Interviewer: The site is a helix and nearby loops rich in serines, threonines and charged side chains, all comfortable in water. How does a nanobody compete with the solvent there?

Designer: It has to replace the water it displaces with well-placed polar partners and a close fit. Our target is a phage tail protein from Dothideomycetes, possibly one domain of it. Every structure and binding effect here is a prediction, and nothing is measured.

Interviewer: The target sequence is: MSQKKKPSGASEIPILFTIGGSRHELFIISTASSYSDITSEIATLAASSPNCTESLSKYKKAGEEKVTEIKVKWAATARDAKIWPTSTILTEDNTEAVLMMIEKSGGLGRDVFEVRLEGQKGE

The starting nanobody is: EVQLVESGGGVVQPGGSLRLSCVASRISLKGNAVAWYRQTPGNQRDWLATITSYGRTTYADSVKGRFTVSRDNAKNTVYLQMNSLRPEDTALYYCRDYSTDYWGQGTLVTVSS

Modelled complex:
Amino acid sequence: MSQKKKPSGASEIPILFTIGGSRHELFIISTASSYSDITSEIATLAASSPNCTESLSKYKKAGEEKVTEIKVKWAATARDAKIWPTSTILTEDNTEAVLMMIEKSGGLGRDVFEVRLEGQKGE
Amino acid sequence: EVQLVESGGGVVQPGGSLRLSCVASRISLKGNAVAWYRQTPGNQRDWLATITSYGRTTYADSVKGRFTVSRDNAKNTVYLQMNSLRPEDTALYYCRDYSTDYWGQGTLVTVSS
């Protein structure tokens, strides 16, 4: 470790999130990201990404859709299903441990964030 | 009671600059993502910029290259530096703390000759 710019052990990991089965986006987070960082970036992408929005006359609600839940869907191929749950709810308290576990499992976007938004429209 | 207070708004000519401040009380902004929005009458709030707890910034295309968000955790303050202002930047500007979902009261920016 020769750098002091980031916390020790911080790295960047790619994450796929989904909303309602069809809306989705990939983004890069740091293992030092807070829950607030993650929810804010997801809310922004949900309002702006072509993979999360439908063009047409309907209004986009940039930044108005609140993330109410993030469920981490654990990839089954790398984990003992008798021990690991299929999913974990991301919270302020467990964010660091969850991100470290994702990074240590290869960090290749195999674990997915399943997201709920307040007042979300149909898929 | 948690409060976010925006300041630094005013009247400026096109091409001018302003720096807005968002100061929090009764909560710490340290560790939180904070965003700036603006609103014109009769329209919804438009997202402009976000700064993460560790200082990464993102911007809407409409302001990228002209606006810069920054934070000073010691002063519990987030800033929006606005350069190359245009008449369409005229709006009420709000900050938002994502962890508590609080909004400020807004500060008015008017860009006119």

Numbering runs sequentially along each chain, with no antibody scheme. The first round pairs N32L in the binder's CDR1 with Y54P in CDR2. How does it fare?

Designer: It underperforms the starting design in silico, so the start remains the incumbent, our best so far. Both mutations remove polar groups, but neither design has a reliable pose from which to read a cause.

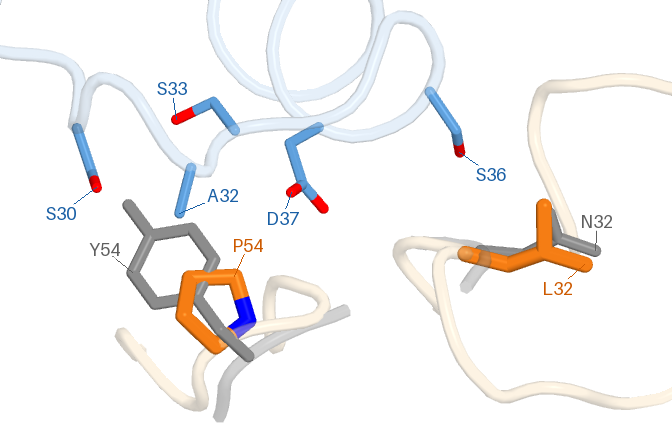
Y54P and N32L near target S30, A32, S33, S36 and D37, with old side chains gray, new ones orange and target residues blue. Throughout, dashed lines are the polar contacts of just the one model drawn; a bond that most other predictions lack is treated as absent in the text.

Interviewer: What about S99Y, in CDR3?

Designer: That also underperforms in silico. A small hydroxyl side chain becomes a bulky phenol, and the binder's placement stays uncertain.

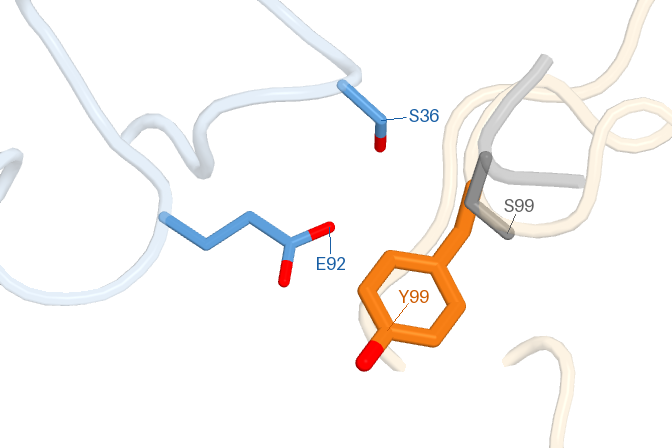
S99Y with target S36 and E92.

Interviewer: And G31N in CDR1 with R96T in CDR3?

Designer: In silico, the pair underperforms. CDR1 gives up a flexible glycine and CDR3 a positive charge, but there are still no dependable contacts to explain the result.

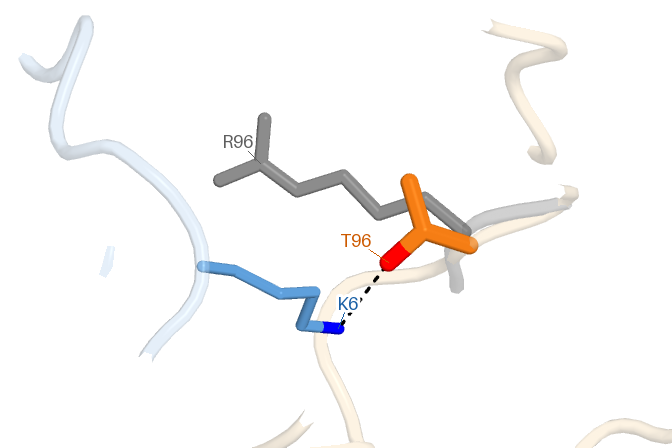
R96T near target K6, with the old binder laid onto the new pose.

Interviewer: What does N32H do?

Designer: It outperforms the start in silico and becomes the incumbent. A credible pose now appears, with the histidine just brushing S36 and D37 on the target's helix. So light a touch hardly explains the gain, though the ring may help shape CDR1.

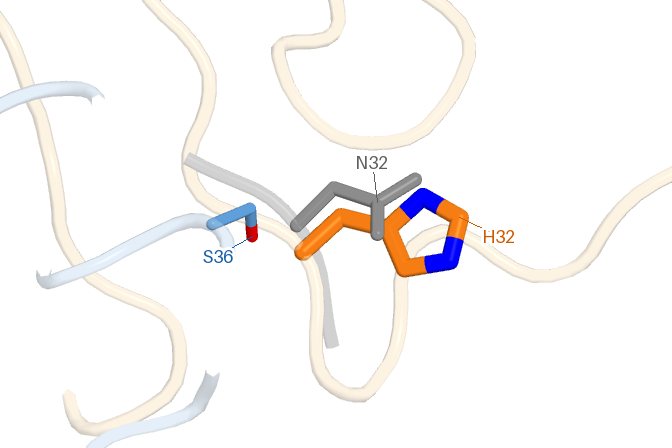
N32H with target S36.

Interviewer: Next come S99F and D101S, both in CDR3.

Designer: They underperform in silico by a wide margin. In the incumbent, binder S99 hydrogen-bonds to target S36, and binder D101 forms a salt bridge with target K66. Phenylalanine has no hydroxyl and serine no charge, and the pose becomes uncertain. Either change could be responsible.

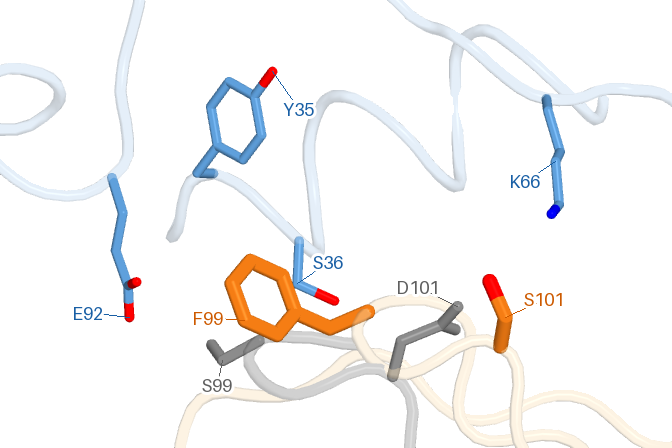
S99F and D101S with target Y35, S36, K66 and E92.

Interviewer: How about G31N with D101W?

Designer: This combination outperforms the incumbent in silico, and both mutations carry forward. Binder position 31 keeps its backbone hydrogen bond to target S34. The tryptophan trades the salt bridge for packing against target E65 and K66, and binder Y54 gains contact with target A32. Charged side chains have greasy stems that a broad ring can cover, which may be worth more than an exposed ion pair. The credit can't be divided between the mutations, though.

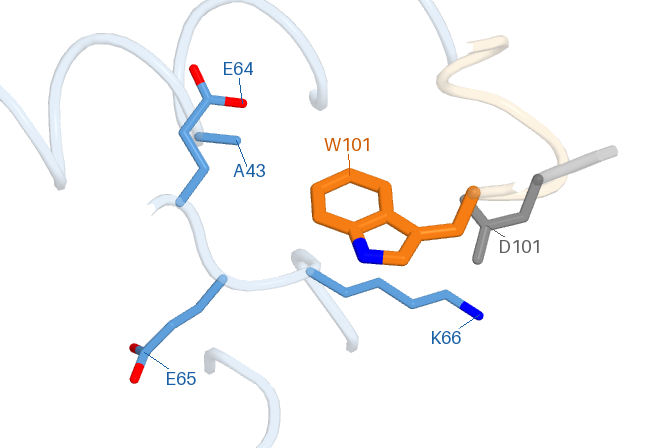
D101W with target A43, E64, E65 and K66.

Interviewer: Then A33Y in CDR1, together with W101E?

Designer: The variant heavily underperforms in silico, with no trustworthy pose. The incumbent's A33 makes a backbone hydrogen bond to target S36, an approach so close that tyrosine may not fit. Glutamate also gives up the ring that lies against target E65 and K66.

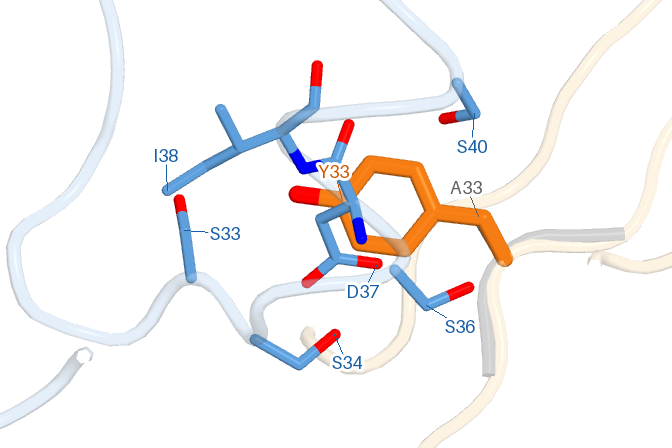
A33Y laid onto the earlier design's pose, near target S33, S34, S36, D37, I38 and S40.

Interviewer: What happens with T52K in CDR2 and W101Q?

Designer: They underperform sharply in silico. The lysine still rests on target D37, as threonine does, and adds a salt bridge to target E41. But the pose moves, and binder R56 loses its own bridge to E41 while binder Y54 leaves D37. The glutamine keeps only K66 of tryptophan's target partners. The new ion pair seems merely to replace an existing one.

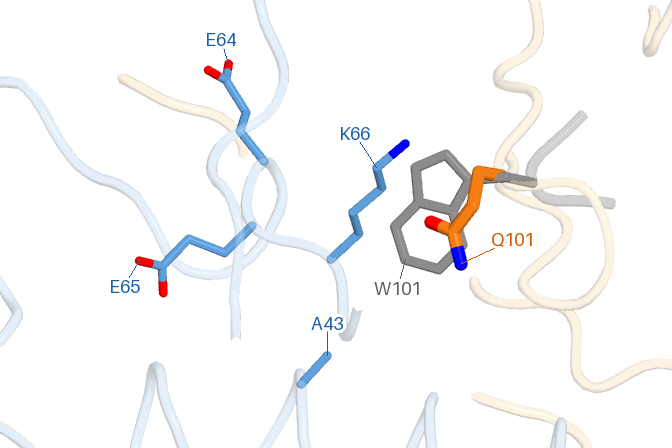
W101Q with target A43, E64, E65 and K66.

Interviewer: And Y54D with Y59V, both in CDR2?

Designer: In silico they underperform greatly, and the binder has no settled placement. The incumbent's Y54 spreads across target S30, A32, S33 and D37, whereas its Y59 makes no steady contact. Aspartate removes that ring and puts like charge near D37, making it the likelier cause, although Y59V could affect the nanobody's own structure.

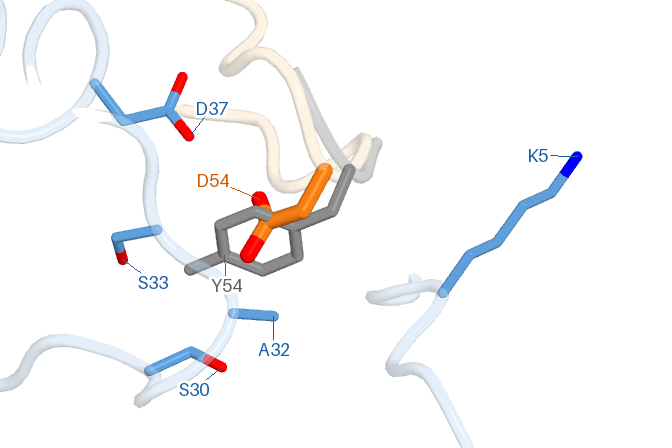
Y54D laid onto the earlier design's pose, near target K5, S30, A32, S33 and D37.

Interviewer: How do Y98H and S99G in CDR3 compare?

Designer: They strongly outperform the incumbent in silico and are both kept. Tyrosine packs on target S40 and hydrogen-bonds to target E64. Histidine drops the E64 bond, keeps the packing, and adds a hydrogen bond to S40 and a backbone one to target S36. Glycine replaces serine's bond to S36 with a backbone bond. Binder H32 now sits against S36, and binder W101 exchanges target E65 for T39. Together, the smaller residues probably let the loop settle closer to the helix.

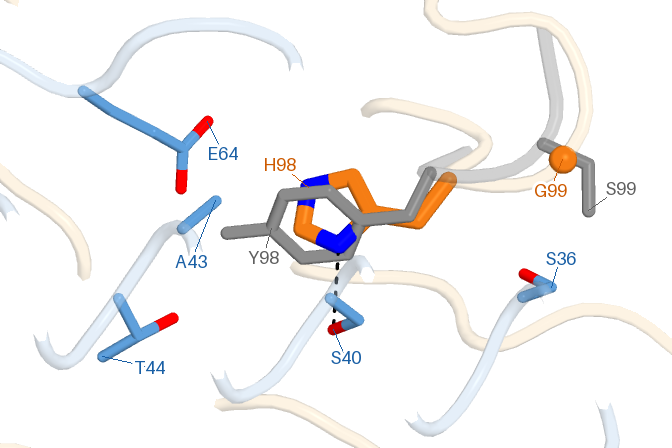
Y98H and S99G with target S36, S40, A43, T44 and E64.

Interviewer: What if H98Y is combined with W101D?

Designer: That underperforms in silico, by a lot. Tyrosine still touches target S40 but lacks histidine's hydrogen bonds. Aspartate restores the salt bridge to target K66 at the cost of tryptophan's packing on T39, A43 and K66. Binder H32 and G99 also lose their hold on target S36, so the ion pair appears unable to compensate.

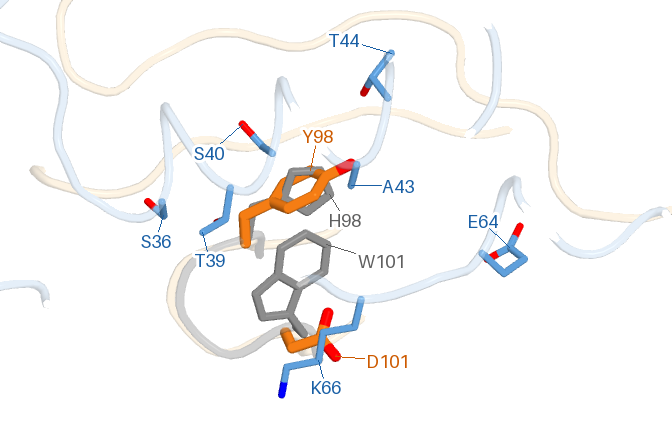
W101D and H98Y with target S36, T39, S40, A43, T44, E64 and K66.

Interviewer: And N31T with R96T?

Designer: We see a large underperformance in silico. Binder position 31 retains its backbone bond to target S34, but T96 has no lasting contact where arginine forms a salt bridge with target E64. Binder Y37 stops packing on E64, H98 loses its backbone bond to target S36, and W101 slips from target T39 toward E65. I suspect the arginine anchors this region, though it isn't changed alone.

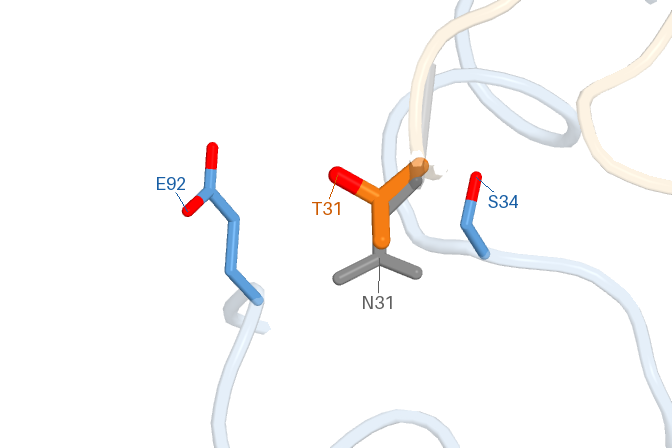
N31T with target S34 and E92.

Interviewer: What about R56N in CDR2 with W101E?

Designer: These underperform severely in silico, leaving the pose unresolved. Neutral asparagine can't reproduce arginine's salt bridge to target E41, and glutamate lacks the flat face that covers target T39, A43 and K66. Two supports go at once, so their shares are unknown.

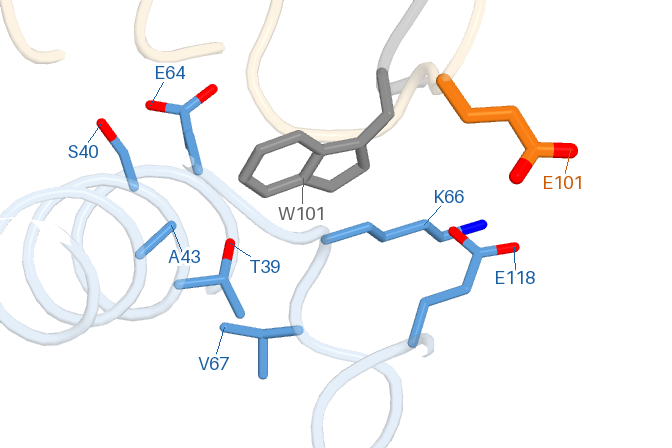
W101E laid onto the earlier design's pose, near target T39, S40, A43, E64, K66, V67 and E118.

Interviewer: Now S53D in CDR2 and R96Y?

Designer: Again the variant greatly underperforms in silico, with no convincing pose. Binder S53 holds target D37 through both backbone and side-chain hydrogen bonds, and an aspartate would probably repel that acid. Tyrosine, meanwhile, removes the positive partner of target E64.

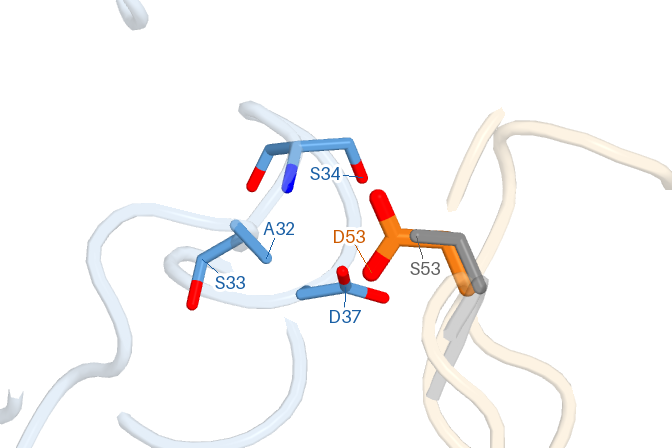
S53D laid onto the earlier design's pose, near target A32, S33, S34 and D37.

Interviewer: How does G99D do on its own?

Designer: It underperforms in silico, despite making new contacts. In place of glycine's backbone bond to target S36, aspartate packs on S36, hydrogen-bonds to T39 and makes a backbone bond to K66. The binder shifts, however: its H98 loses the bonds to target S36 and S40, and its W101 moves from target T39 toward E65. Making room for the side chain seems to cost the neighbours more than it returns.

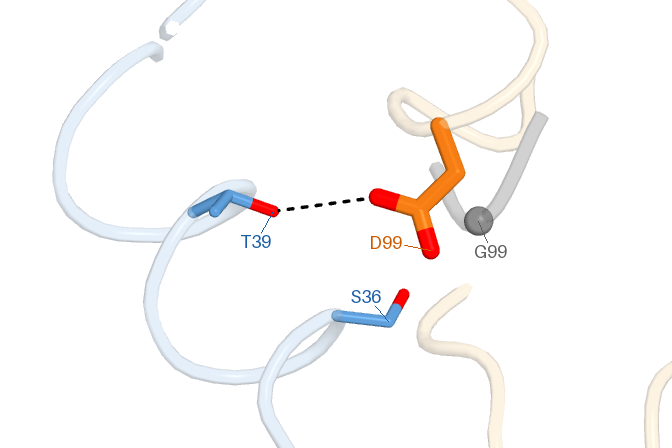
G99D with target S36 and T39.

Interviewer: And H98L alongside W101H?

Designer: In silico, that pair underperforms substantially. Leucine has no polar side-chain atoms and only grazes target S36 and S40, where histidine makes hydrogen bonds. The smaller ring at binder position 101 reaches target K66 but not T39 or A43. As the pose changes, binder H32 leaves target S36, and framework residues Y37 and W47 lose their hydrogen bond to target E64 and packing on target T44, respectively.

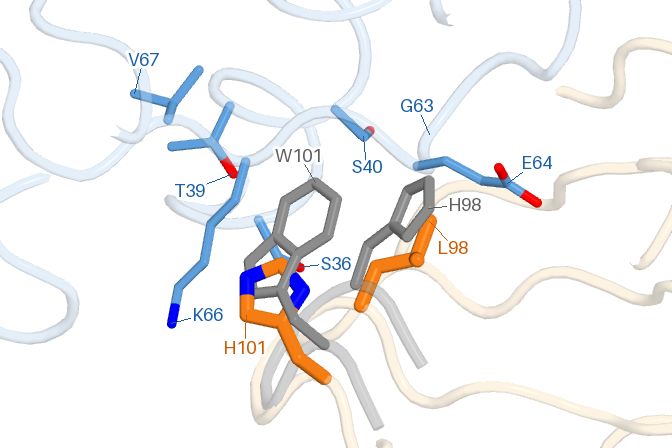
W101H and H98L with target S36, T39, S40, G63, E64, K66 and V67.

Interviewer: What comes of N31Y and H32N?

Designer: They underperform in silico. The binder's backbone bond from position 31 to target S34 survives, as does the packing of position 32 on target S36. Only binder Y54's contact with target A32 goes, so the contacts explain little. The result does agree with the earlier preference for histidine at 32.

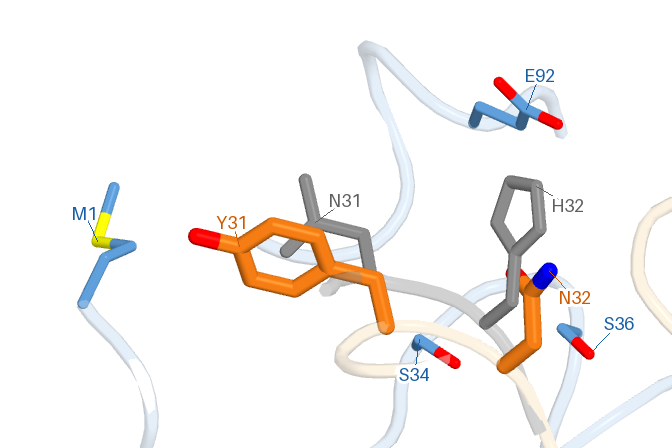
N31Y and H32N with target M1, S34, S36 and E92.

Interviewer: And G99A?

Designer: Alanine underperforms glycine in silico. The backbone bond to target S36 fades to a faint touch, and binder H32 loses its packing there too. Even a methyl group seems to disturb the fit, through crowding or by restricting the backbone.

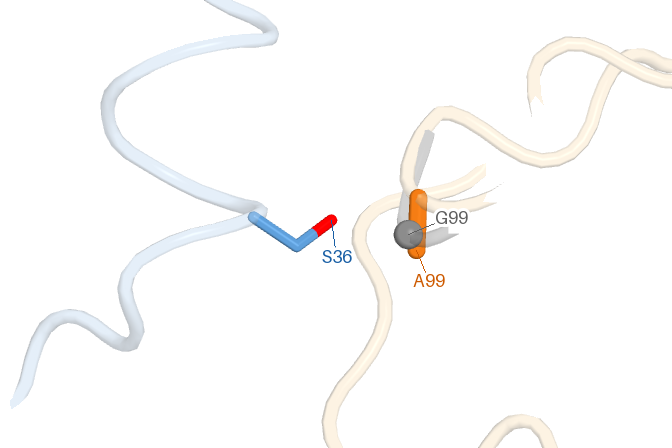
G99A with target S36.

Interviewer: Which design comes out best overall?

Designer: The one carrying G31N, N32H, Y98H, S99G and D101W. It far outperforms the start in silico and has a confidently predicted interface. Its sequence is: EVQLVESGGGVVQPGGSLRLSCVASRISLKNHAVAWYRQTPGNQRDWLATITSYGRTTYADSVKGRFTVSRDNAKNTVYLQMNSLRPEDTALYYCRDHGTWYWGQGTLVTVSS

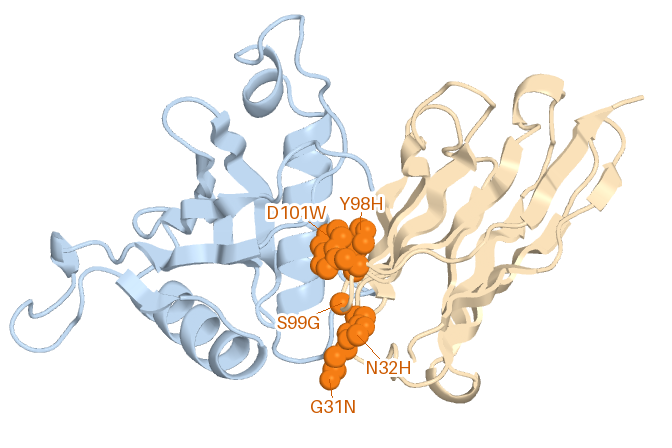
The final complex, with the target pale blue, the binder pale orange and side chains that differ from the start as orange spheres.

Interviewer: So what does this target want from a binder?

Designer: The predictions favor a close approach to the target's S34, S36 and S40. On the binder, that means backbone hydrogen bonds from positions 31, 33, 98 and 99, with histidine at 32, a small residue at 33, a compact polar ring at 98 and glycine at 99.

They also favor complementing the target's acids: binder T52 and S53 at D37, R56 at E41, and R96 and Y37 at E64. Aromatic residues supply the packing, with binder Y54 across target P7, S30, A32, S33 and D37, W101 over target T39, A43 and K66, and W47 on target T44.

They argue against a side chain at binder position 99, acids facing target D37, losing either arginine, and shrinking W101, even to gain a salt bridge. The preferences at 32 and 99 rest on single mutations, while the others are inferred from paired changes or from contacts alone.